Biochemist: The target is a terminase from a viral metagenome, the kind of protein that helps viruses package their DNA. The chain shown may be one domain of it.
Target: MNKEKTPDVEKEVEKQTEVEDLSSVDIGLDNTAQVEIYAKERFNCAVGYQTLYVRASAVRASVRANKAVGNPEAAEHFGKQLAELERDISHCLRGIKEIDFLCPEAKKRMQEMAKTAK
The binder is a nanobody, numbered straight along the chain shown.
Starting design: QVQLQESGGGLVQAGGSLRLSCAASGTISSFYAMGWYRQAPGKEREFVATISGSGSTDYADSVKGRFTISRDNAKNTVYLQMNSLKPEDTAVYYCAVSTFQRFLLRGRVLYWGQGTQVTVSS

Modelled complex:
């Protein structure tokens, strides 16, 4: 059975449509230490997205299976869990996009840190 | 939709200790940053402490060394251990959740709790 592949987080972030205007937000981008902090936060959220995607895929399969066997109470139960996971995925992807808007150097720094940690 | 419920507030004498808890209803992912704000009468709500999903902590200068934040991701709960309490710590304490610790530090909060009163008598 072929293993399902988690989507590339960077491509998924590119698909996000910004909902809130952050152009006036002061988040203290005055020094290099801020780039390091945002890079770590960006990385943690990218890992979180991958975990959430795997969980959401499993829960989605449970919704489909319970609908197929005619168990609407179980399908509704898992459907609520799926909605919570999809909400968290959206927050994660939008948050990464917001970091990229507010601190463009964070993505490059995160990628540099990932190379040296391997 | 996430609901946050604080507990552990109350009346305590100066020099005393309290432990606040905040439990999230439903499932909340461990990547979120969690933390505490407080609001004294007639003042603006101010940052107290934050903890990231990976356990990194940060504190307001006025509470460093006296307060300790921790989290239990299995229970979706964040704690604030408050020691050496002072009358100026009197406030309503609010649980807060945000995407990132830096956003939480700047008051960009996704979910707020309802608040729990802490009163420190001299």
């Amino acid at each position: 059975m072929n293993k399902e592949k988690t989507p590339d987080v960077e491509k998924e972030v590119e698909k996000q449509t910004e909902v809130e205007d952050l152009s006036s937000v002061d988040i203290g981008l005055d020094n290099t230490a801020q780039v390091e902090i945002y890079a770590k936060e960006r990385f943690n959220c990218a890992v979180g997205y991958q975990t959430l995607y795997v969980r959401a895929s499993a829960v989605r399969a449970s919704v489909r299976a319970n609908k197929a066997v005619g168990n609407p109470e179980a399908a509704e139960h898992f459907g609520k869990q799926l909605a919570e996971l999809e909400r968290d995925i959206s927050h994660c992807l939008r948050g990464i996009k917001e970091i990229d808007f507010l601190c463009p150097e964070a993505k490059k720094r995160m990628q540099e840190m990932a190379k040296t940690a391997k | 939709q996430v609901q946050l419920q604080e507990s552990g507030g109350g009346l305590v004498q100066a020099g005393g200790s309290l432990r606040l808890s905040c439990a999230a209803s439903g499932t909340i992912s461990s990547f979120y940053a969690m933390g505490w704000y407080r609001q004294a009468p007639g003042k603006e709500r101010e940052f107290v402490a934050t903890i990231s999903g990976s356990g990194s902590t940060d504190y307001a200068d006025s509470v460093k060394g006296r307060f300790t934040i921790s989290r239990d991701n299995a229970k979706n709960t964040v704690y604030l251990q408050m020691n050496s309490l002072k009358p100026e710590d009197t406030a309503v304490y609010y649980c807060a959740v945000s995407t990132f610790q830096r956003f939480l530090l700047r008051g960009r909060v996704l979910y707020w709790g309802q608040g729990t009163q802490v009163t420190v008598s001299s």
How does it sit?

Structural biologist: The model gives no placement it trusts, so there are no contacts to read yet. And nothing here has been tested at the bench: the structures and every effect on binding are model predictions.

Biochemist: Start in CDR3, the longest of the binder's three variable loops. What about L110→M?

Structural biologist: L110 sits near the end of that loop, and its contacts can't be assigned in the starting design. The swap is inferior by the score, so L110 stays. M110 has no trusted placement either. Both side chains are greasy and similar in size, and the contacts don't explain the loss.

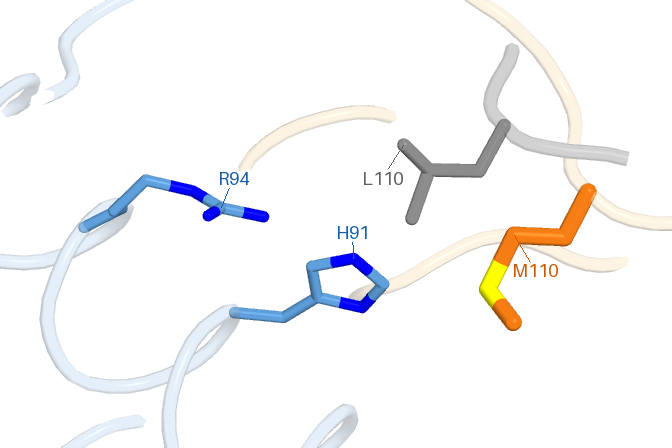
Close-up of L110→M near target residues H91 and R94, with the old side chain in gray, the new one orange and the target's residues blue. Here and below, any dashes link polar atoms that lie close in one sampled model; the discussion ignores those that don't recur across predictions.

Biochemist: Next, R102→Y, at the middle of CDR3. That trades a positive charge for an aromatic ring.

Structural biologist: Again, there is no reliable contact for R102 beforehand. The design comes out level with the start in the prediction, and R102 is kept. With Y102 equally unplaced, no reason can be read from the model.

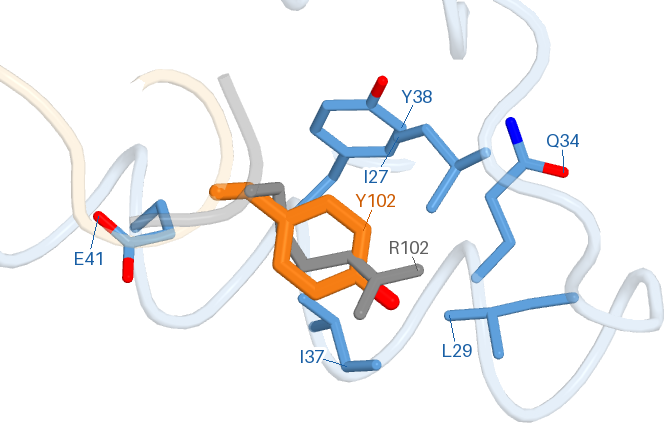
Close-up of R102→Y near target residues Q34, I37, Y38 and E41.

Biochemist: And its neighbor, F103→L?

Structural biologist: F103 has no dependable contacts in the starting design. This swap is superior by the score, so L103 is carried forward and the design becomes the current lead. Now the model places L103 against the target's L22, in a loop. Two nonpolar side chains meeting there probably helps, though with F103 unplaced, a direct comparison isn't possible.

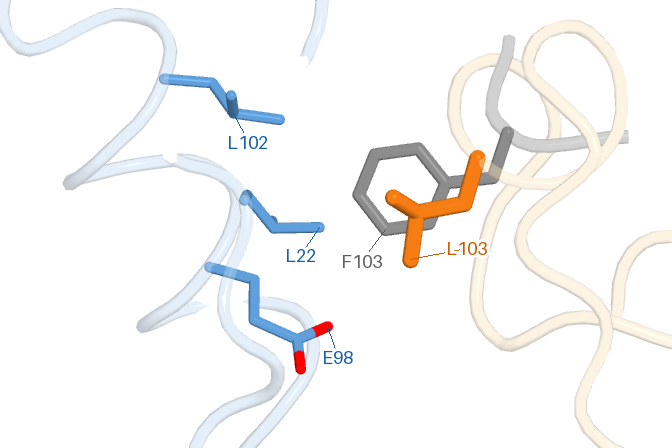
Close-up of F103→L near target residues L22, E98 and L102.

Biochemist: With L103 in place, move to CDR1. What does S29 do, and what happens with S29→Y?

Structural biologist: S29 lies against the target's L52 and D88, and hydrogen-bonds to D88. Computed binding goes down sharply with tyrosine, so S29 stays. The model loses its trusted placement of this residue. A likely reason is size: the ring needs much more room than serine does.

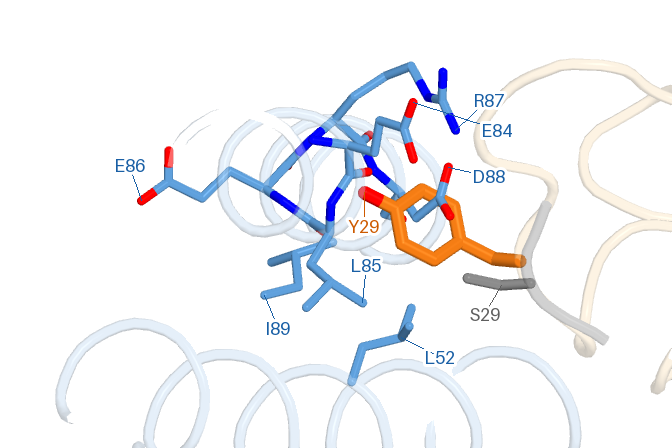
Close-up of S29→Y, laid onto the earlier design's pose, near target residues L52, R87 and D88.

Biochemist: Back to the end of CDR3: Y111→E, an aromatic ring for a negative charge.

Structural biologist: In the current lead, Y111 rests on the target's H91. The swap is computed to be strongly unfavorable, and Y111 is retained. E111 has no trusted contacts. Glutamate can't offer the aromatic surface that lay on the histidine, which may be part of the cost.

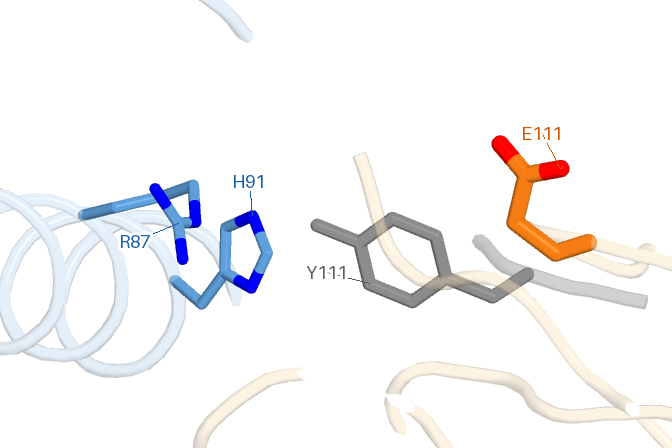
Close-up of Y111→E near target residues R87 and H91.

Biochemist: Then a small one near the start of CDR3, T99→S, which removes a single methyl group.

Structural biologist: T99 only grazes the target, at C45, H91, G95 and E98. Even so, the design comes out far behind in the prediction, and the current lead keeps T99. S99 has no dependable placement. Such light contacts don't account for so large a drop.

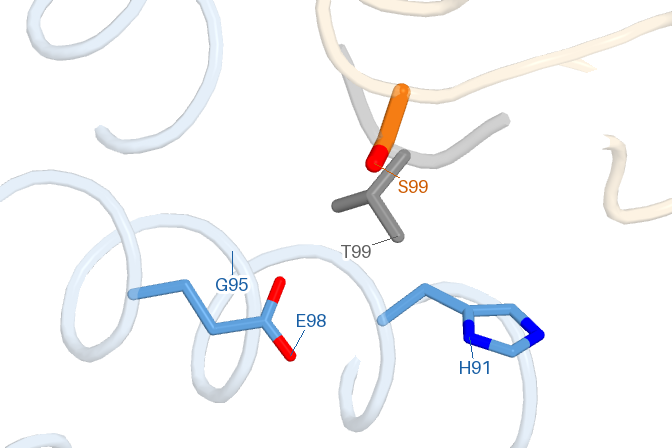
Close-up of T99→S near target residues H91, G95 and E98.

Biochemist: In CDR1, how does Y32→L fare?

Structural biologist: Y32 packs against the target's D88 and H91 and hydrogen-bonds to both. By the score, leucine is inferior, so Y32 remains. L32 still packs on H91 but drops D88 and both hydrogen bonds; its side chain has no polar group to replace them, a plausible reason for the loss. Nearby, the binder's F31 shifts, leaving D88 and C92 for G48 and T51, while Y111 gains a hydrogen bond to H91.

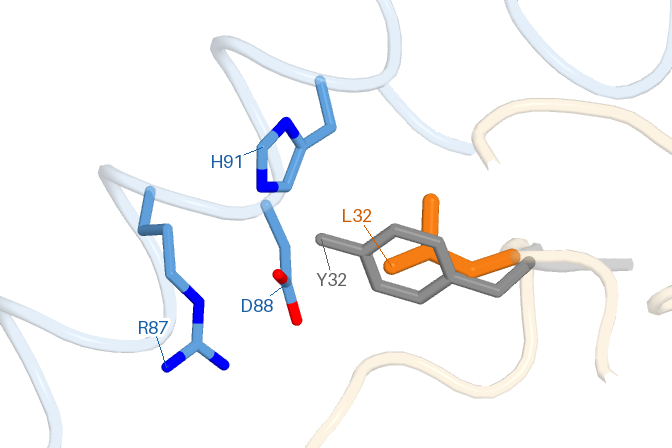
Close-up of Y32→L near target residues R87, D88 and H91.

Biochemist: S29 again, this time S29→R. It would bring a positive charge close to D88.

Structural biologist: The serine's contacts are as before: L52 and D88, with a hydrogen bond to the latter. With arginine, computed binding falls by a wide margin, and S29 is kept. R29 isn't placed with confidence. Opposite charge alone evidently doesn't rescue the design in the model, and bulk is a reason that would fit both swaps tried here.

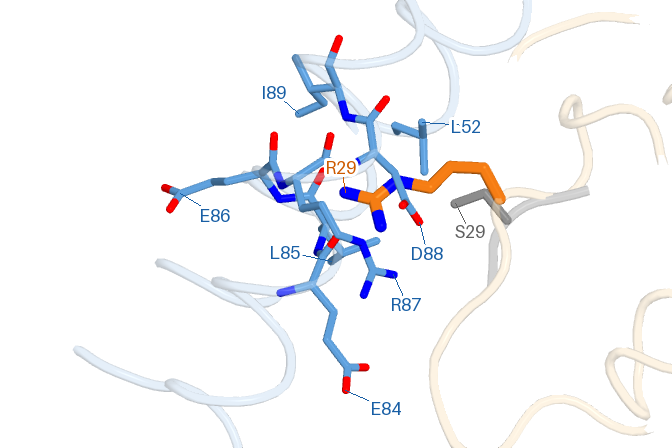
Close-up of S29→R, laid onto the earlier design's pose, near target residues L52, E84, R87 and D88.

Biochemist: R102 now has a readable position. What about R102→G?

Structural biologist: In the current lead, R102 packs on the target's I37, Y38 and E41 and hydrogen-bonds to Q34, while its backbone hydrogen-bonds to E41. Glycine comes out behind in the prediction, so the arginine stays. G102 has no trusted contacts. With no side chain, it can't supply the arginine's packing, which probably matters.

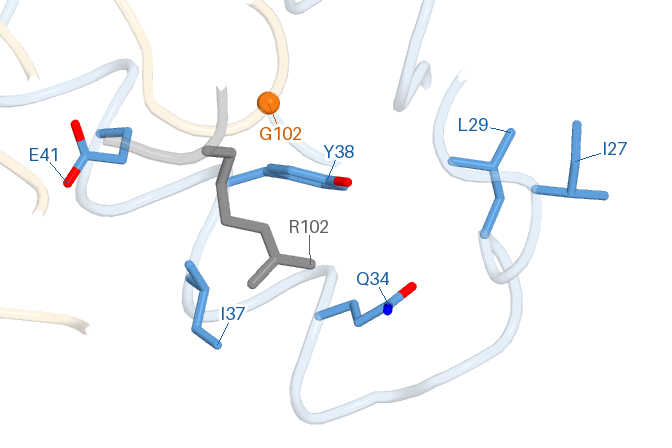
Close-up of R102→G near target residues Q34, I37, Y38 and E41.

Biochemist: F31 is next, in CDR1. Try F31→W, a larger aromatic.

Structural biologist: F31 packs among the target's L52, D88, H91 and C92, and its backbone hydrogen-bonds to N44. The swap is computed to be heavily unfavorable, leaving F31 in the lead. W31 has no reliable placement. The bigger ring system may simply not fit where phenylalanine does.

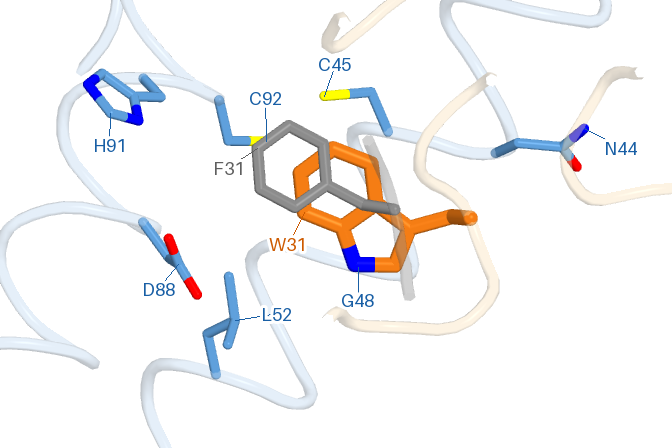
Close-up of F31→W near target residues N44, L52, D88, H91 and C92.

Biochemist: F31→Y is closer in size. It only adds a hydroxyl.

Structural biologist: It replaces the same phenylalanine, with the same packing and backbone hydrogen bond. Tyrosine is far inferior by the score, so F31 is kept once more. Y31, too, goes unplaced. The added polar group may be poorly accommodated among those neighbors.

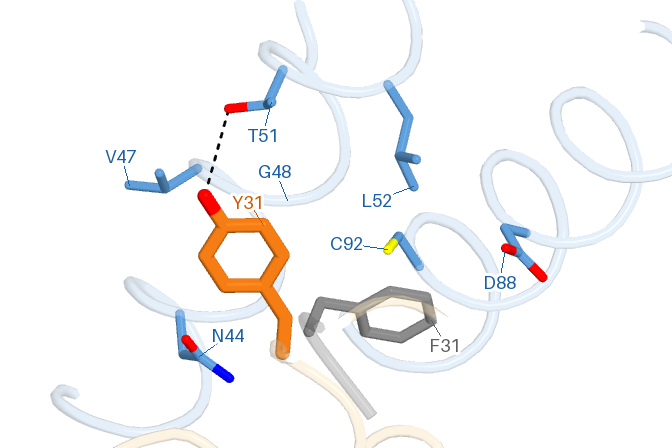
Close-up of F31→Y near target residues N44, L52, D88 and C92.

Biochemist: Over to CDR2, with G53→N.

Structural biologist: G53 has only a slight contact with the target's N44. Computed binding drops steeply with asparagine, and the glycine stays. N53 has no confident contacts. Glycine has no side chain, so perhaps there is little space here for one.

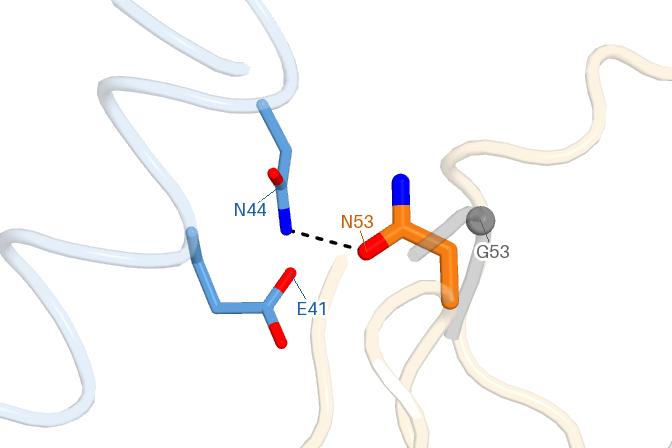
Close-up of G53→N near target residues E41 and N44.

Biochemist: G53→T puts a different small polar side chain in that spot. Does it behave differently?

Structural biologist: The starting point is the same light touch on N44. Threonine also lands well behind in the prediction, so G53 is retained. The model gives T53 no trusted placement. Added bulk would again fit the result, but with so little contact to begin with, that remains a guess.

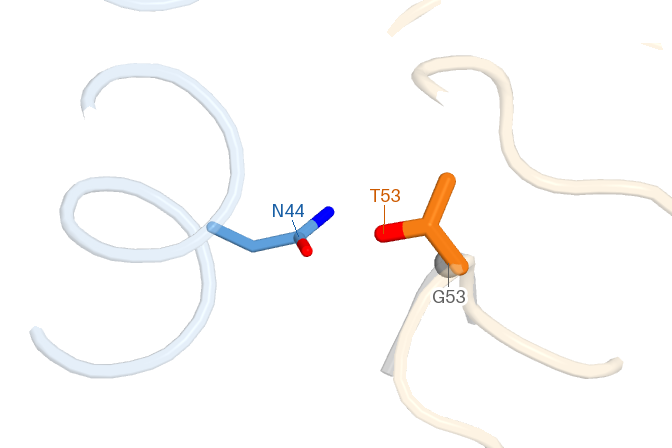
Close-up of G53→T, laid onto the earlier design's pose, near target residue N44.

Biochemist: One more at F31: F31→I, nonpolar but without the ring.

Structural biologist: Here, too, the phenylalanine's packing on L52, D88, H91 and C92 is at stake. Isoleucine is computed to be unfavorable, though by less than tryptophan or tyrosine, and F31 stays. I31 has no dependable contacts. Being nonpolar doesn't seem to be enough; the flat ring probably contributes.

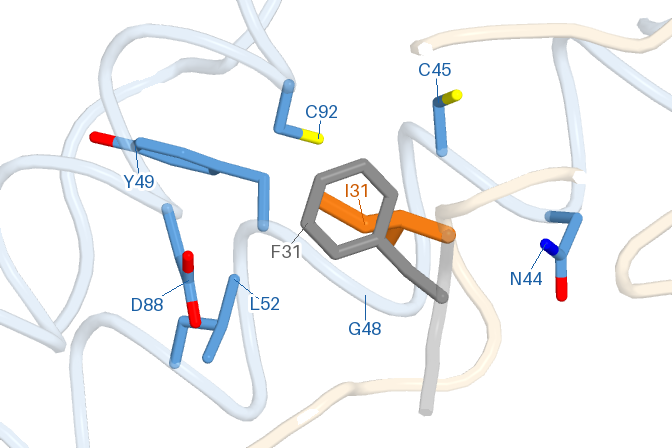
Close-up of F31→I near target residues N44, L52, D88 and C92.

Biochemist: Return to T99, with T99→R. That's a long, positively charged side chain in place of a short one.

Structural biologist: T99 just brushes C45, H91, G95 and E98. The arginine is superior by a large margin in the score, so R99 joins L103 in the current lead. R99 forms a salt bridge with the target's E98, hydrogen-bonds to H91, and packs on H91, R94, G95 and E98. Pairing opposite charges at E98 is the likely gain, despite the target's R94 close by with a like charge. Y32 gives up its hydrogen bond to H91, and Y111 its packing there.

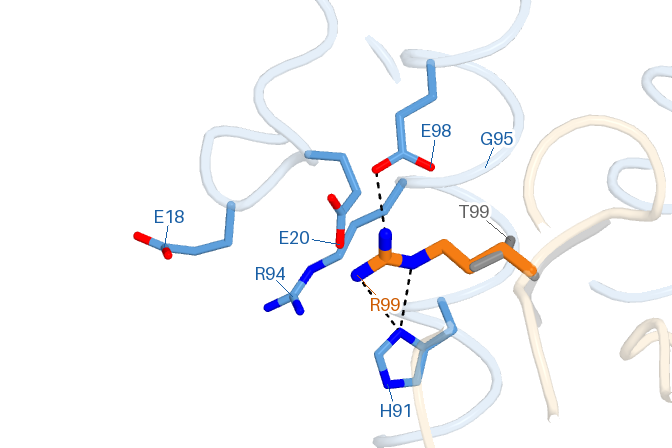
Close-up of T99→R near target residues H91, R94, G95 and E98.

Biochemist: Does the charge matter, or just the length? Consider R99→L.

Structural biologist: R99 brings the salt bridge to E98, the hydrogen bond to H91 and the packing around them. With leucine, computed binding goes down by a large amount, and R99 is kept. L99 has no trusted placement. An uncharged side chain can't pair with E98, which supports a role for charge, though leucine is also shorter.

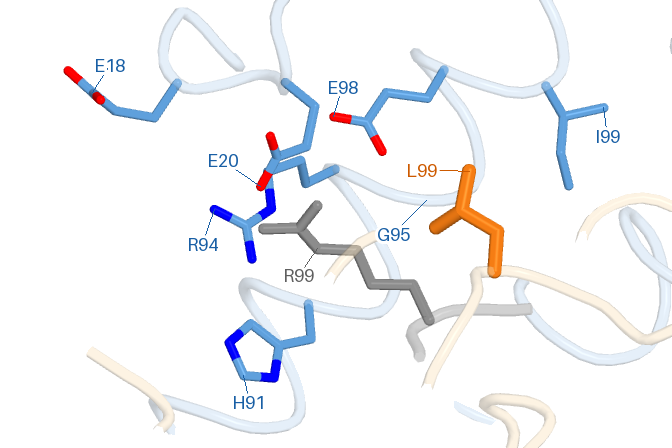
Close-up of R99→L near target residues H91, R94, G95 and E98.

Biochemist: So where does that leave the best design?

Structural biologist: It is the start plus F103→L and T99→R, and it is predicted to be far better than the start. Confidence in the modelled interface is moderate.
Final design: QVQLQESGGGLVQAGGSLRLSCAASGTISSFYAMGWYRQAPGKEREFVATISGSGSTDYADSVKGRFTISRDNAKNTVYLQMNSLKPEDTAVYYCAVSRFQRLLLRGRVLYWGQGTQVTVSS

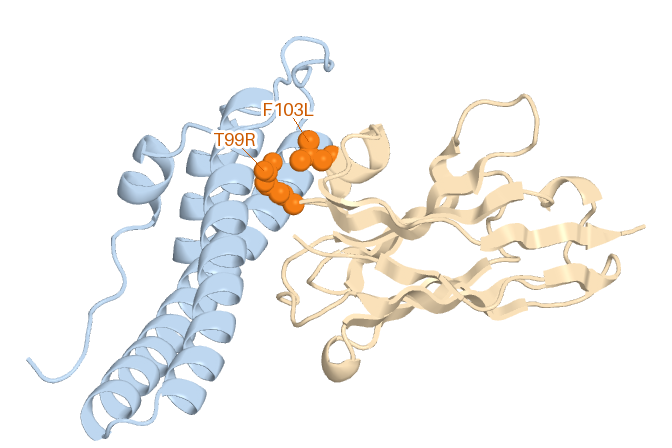
The whole final complex, with the target in pale blue, the binder in pale orange and the side chains that differ from the start as orange spheres.

Biochemist: What does this target want from a binder?

Structural biologist: The predictions favor CDR1 and CDR3 working together on the target's helices, with CDR3 also reaching the loop from E20 to V25. At 99, they favor a positive charge facing E98; serine, threonine and leucine all fare worse. At 103, leucine beats phenylalanine and meets L22.

In CDR1, keep phenylalanine at 31: a larger ring, an added hydroxyl and a ringless side chain all lose. Keep S29 small, and keep Y32, which can both pack and hydrogen-bond at D88.

Biochemist: And the remaining positions?

Structural biologist: Keep G53 bare, since both side chains tried there cost a lot. Y111 favors its aromatic ring over a negative charge beside H91. R102 is less settled: tyrosine matches it in the starting design, while glycine loses in the later lead, so a substantial side chain seems useful but arginine may not be essential. L110 is preferred to methionine, for reasons the model doesn't show.

Other contacts in the final model were never tested by a swap. F100 packs on E41, G95, E98, I99 and L102, and R108 forms a salt bridge with E20. They look worth preserving, but that is an inference from the pose alone. What to avoid is bulk at 29 and 53, and losing the charge at 99.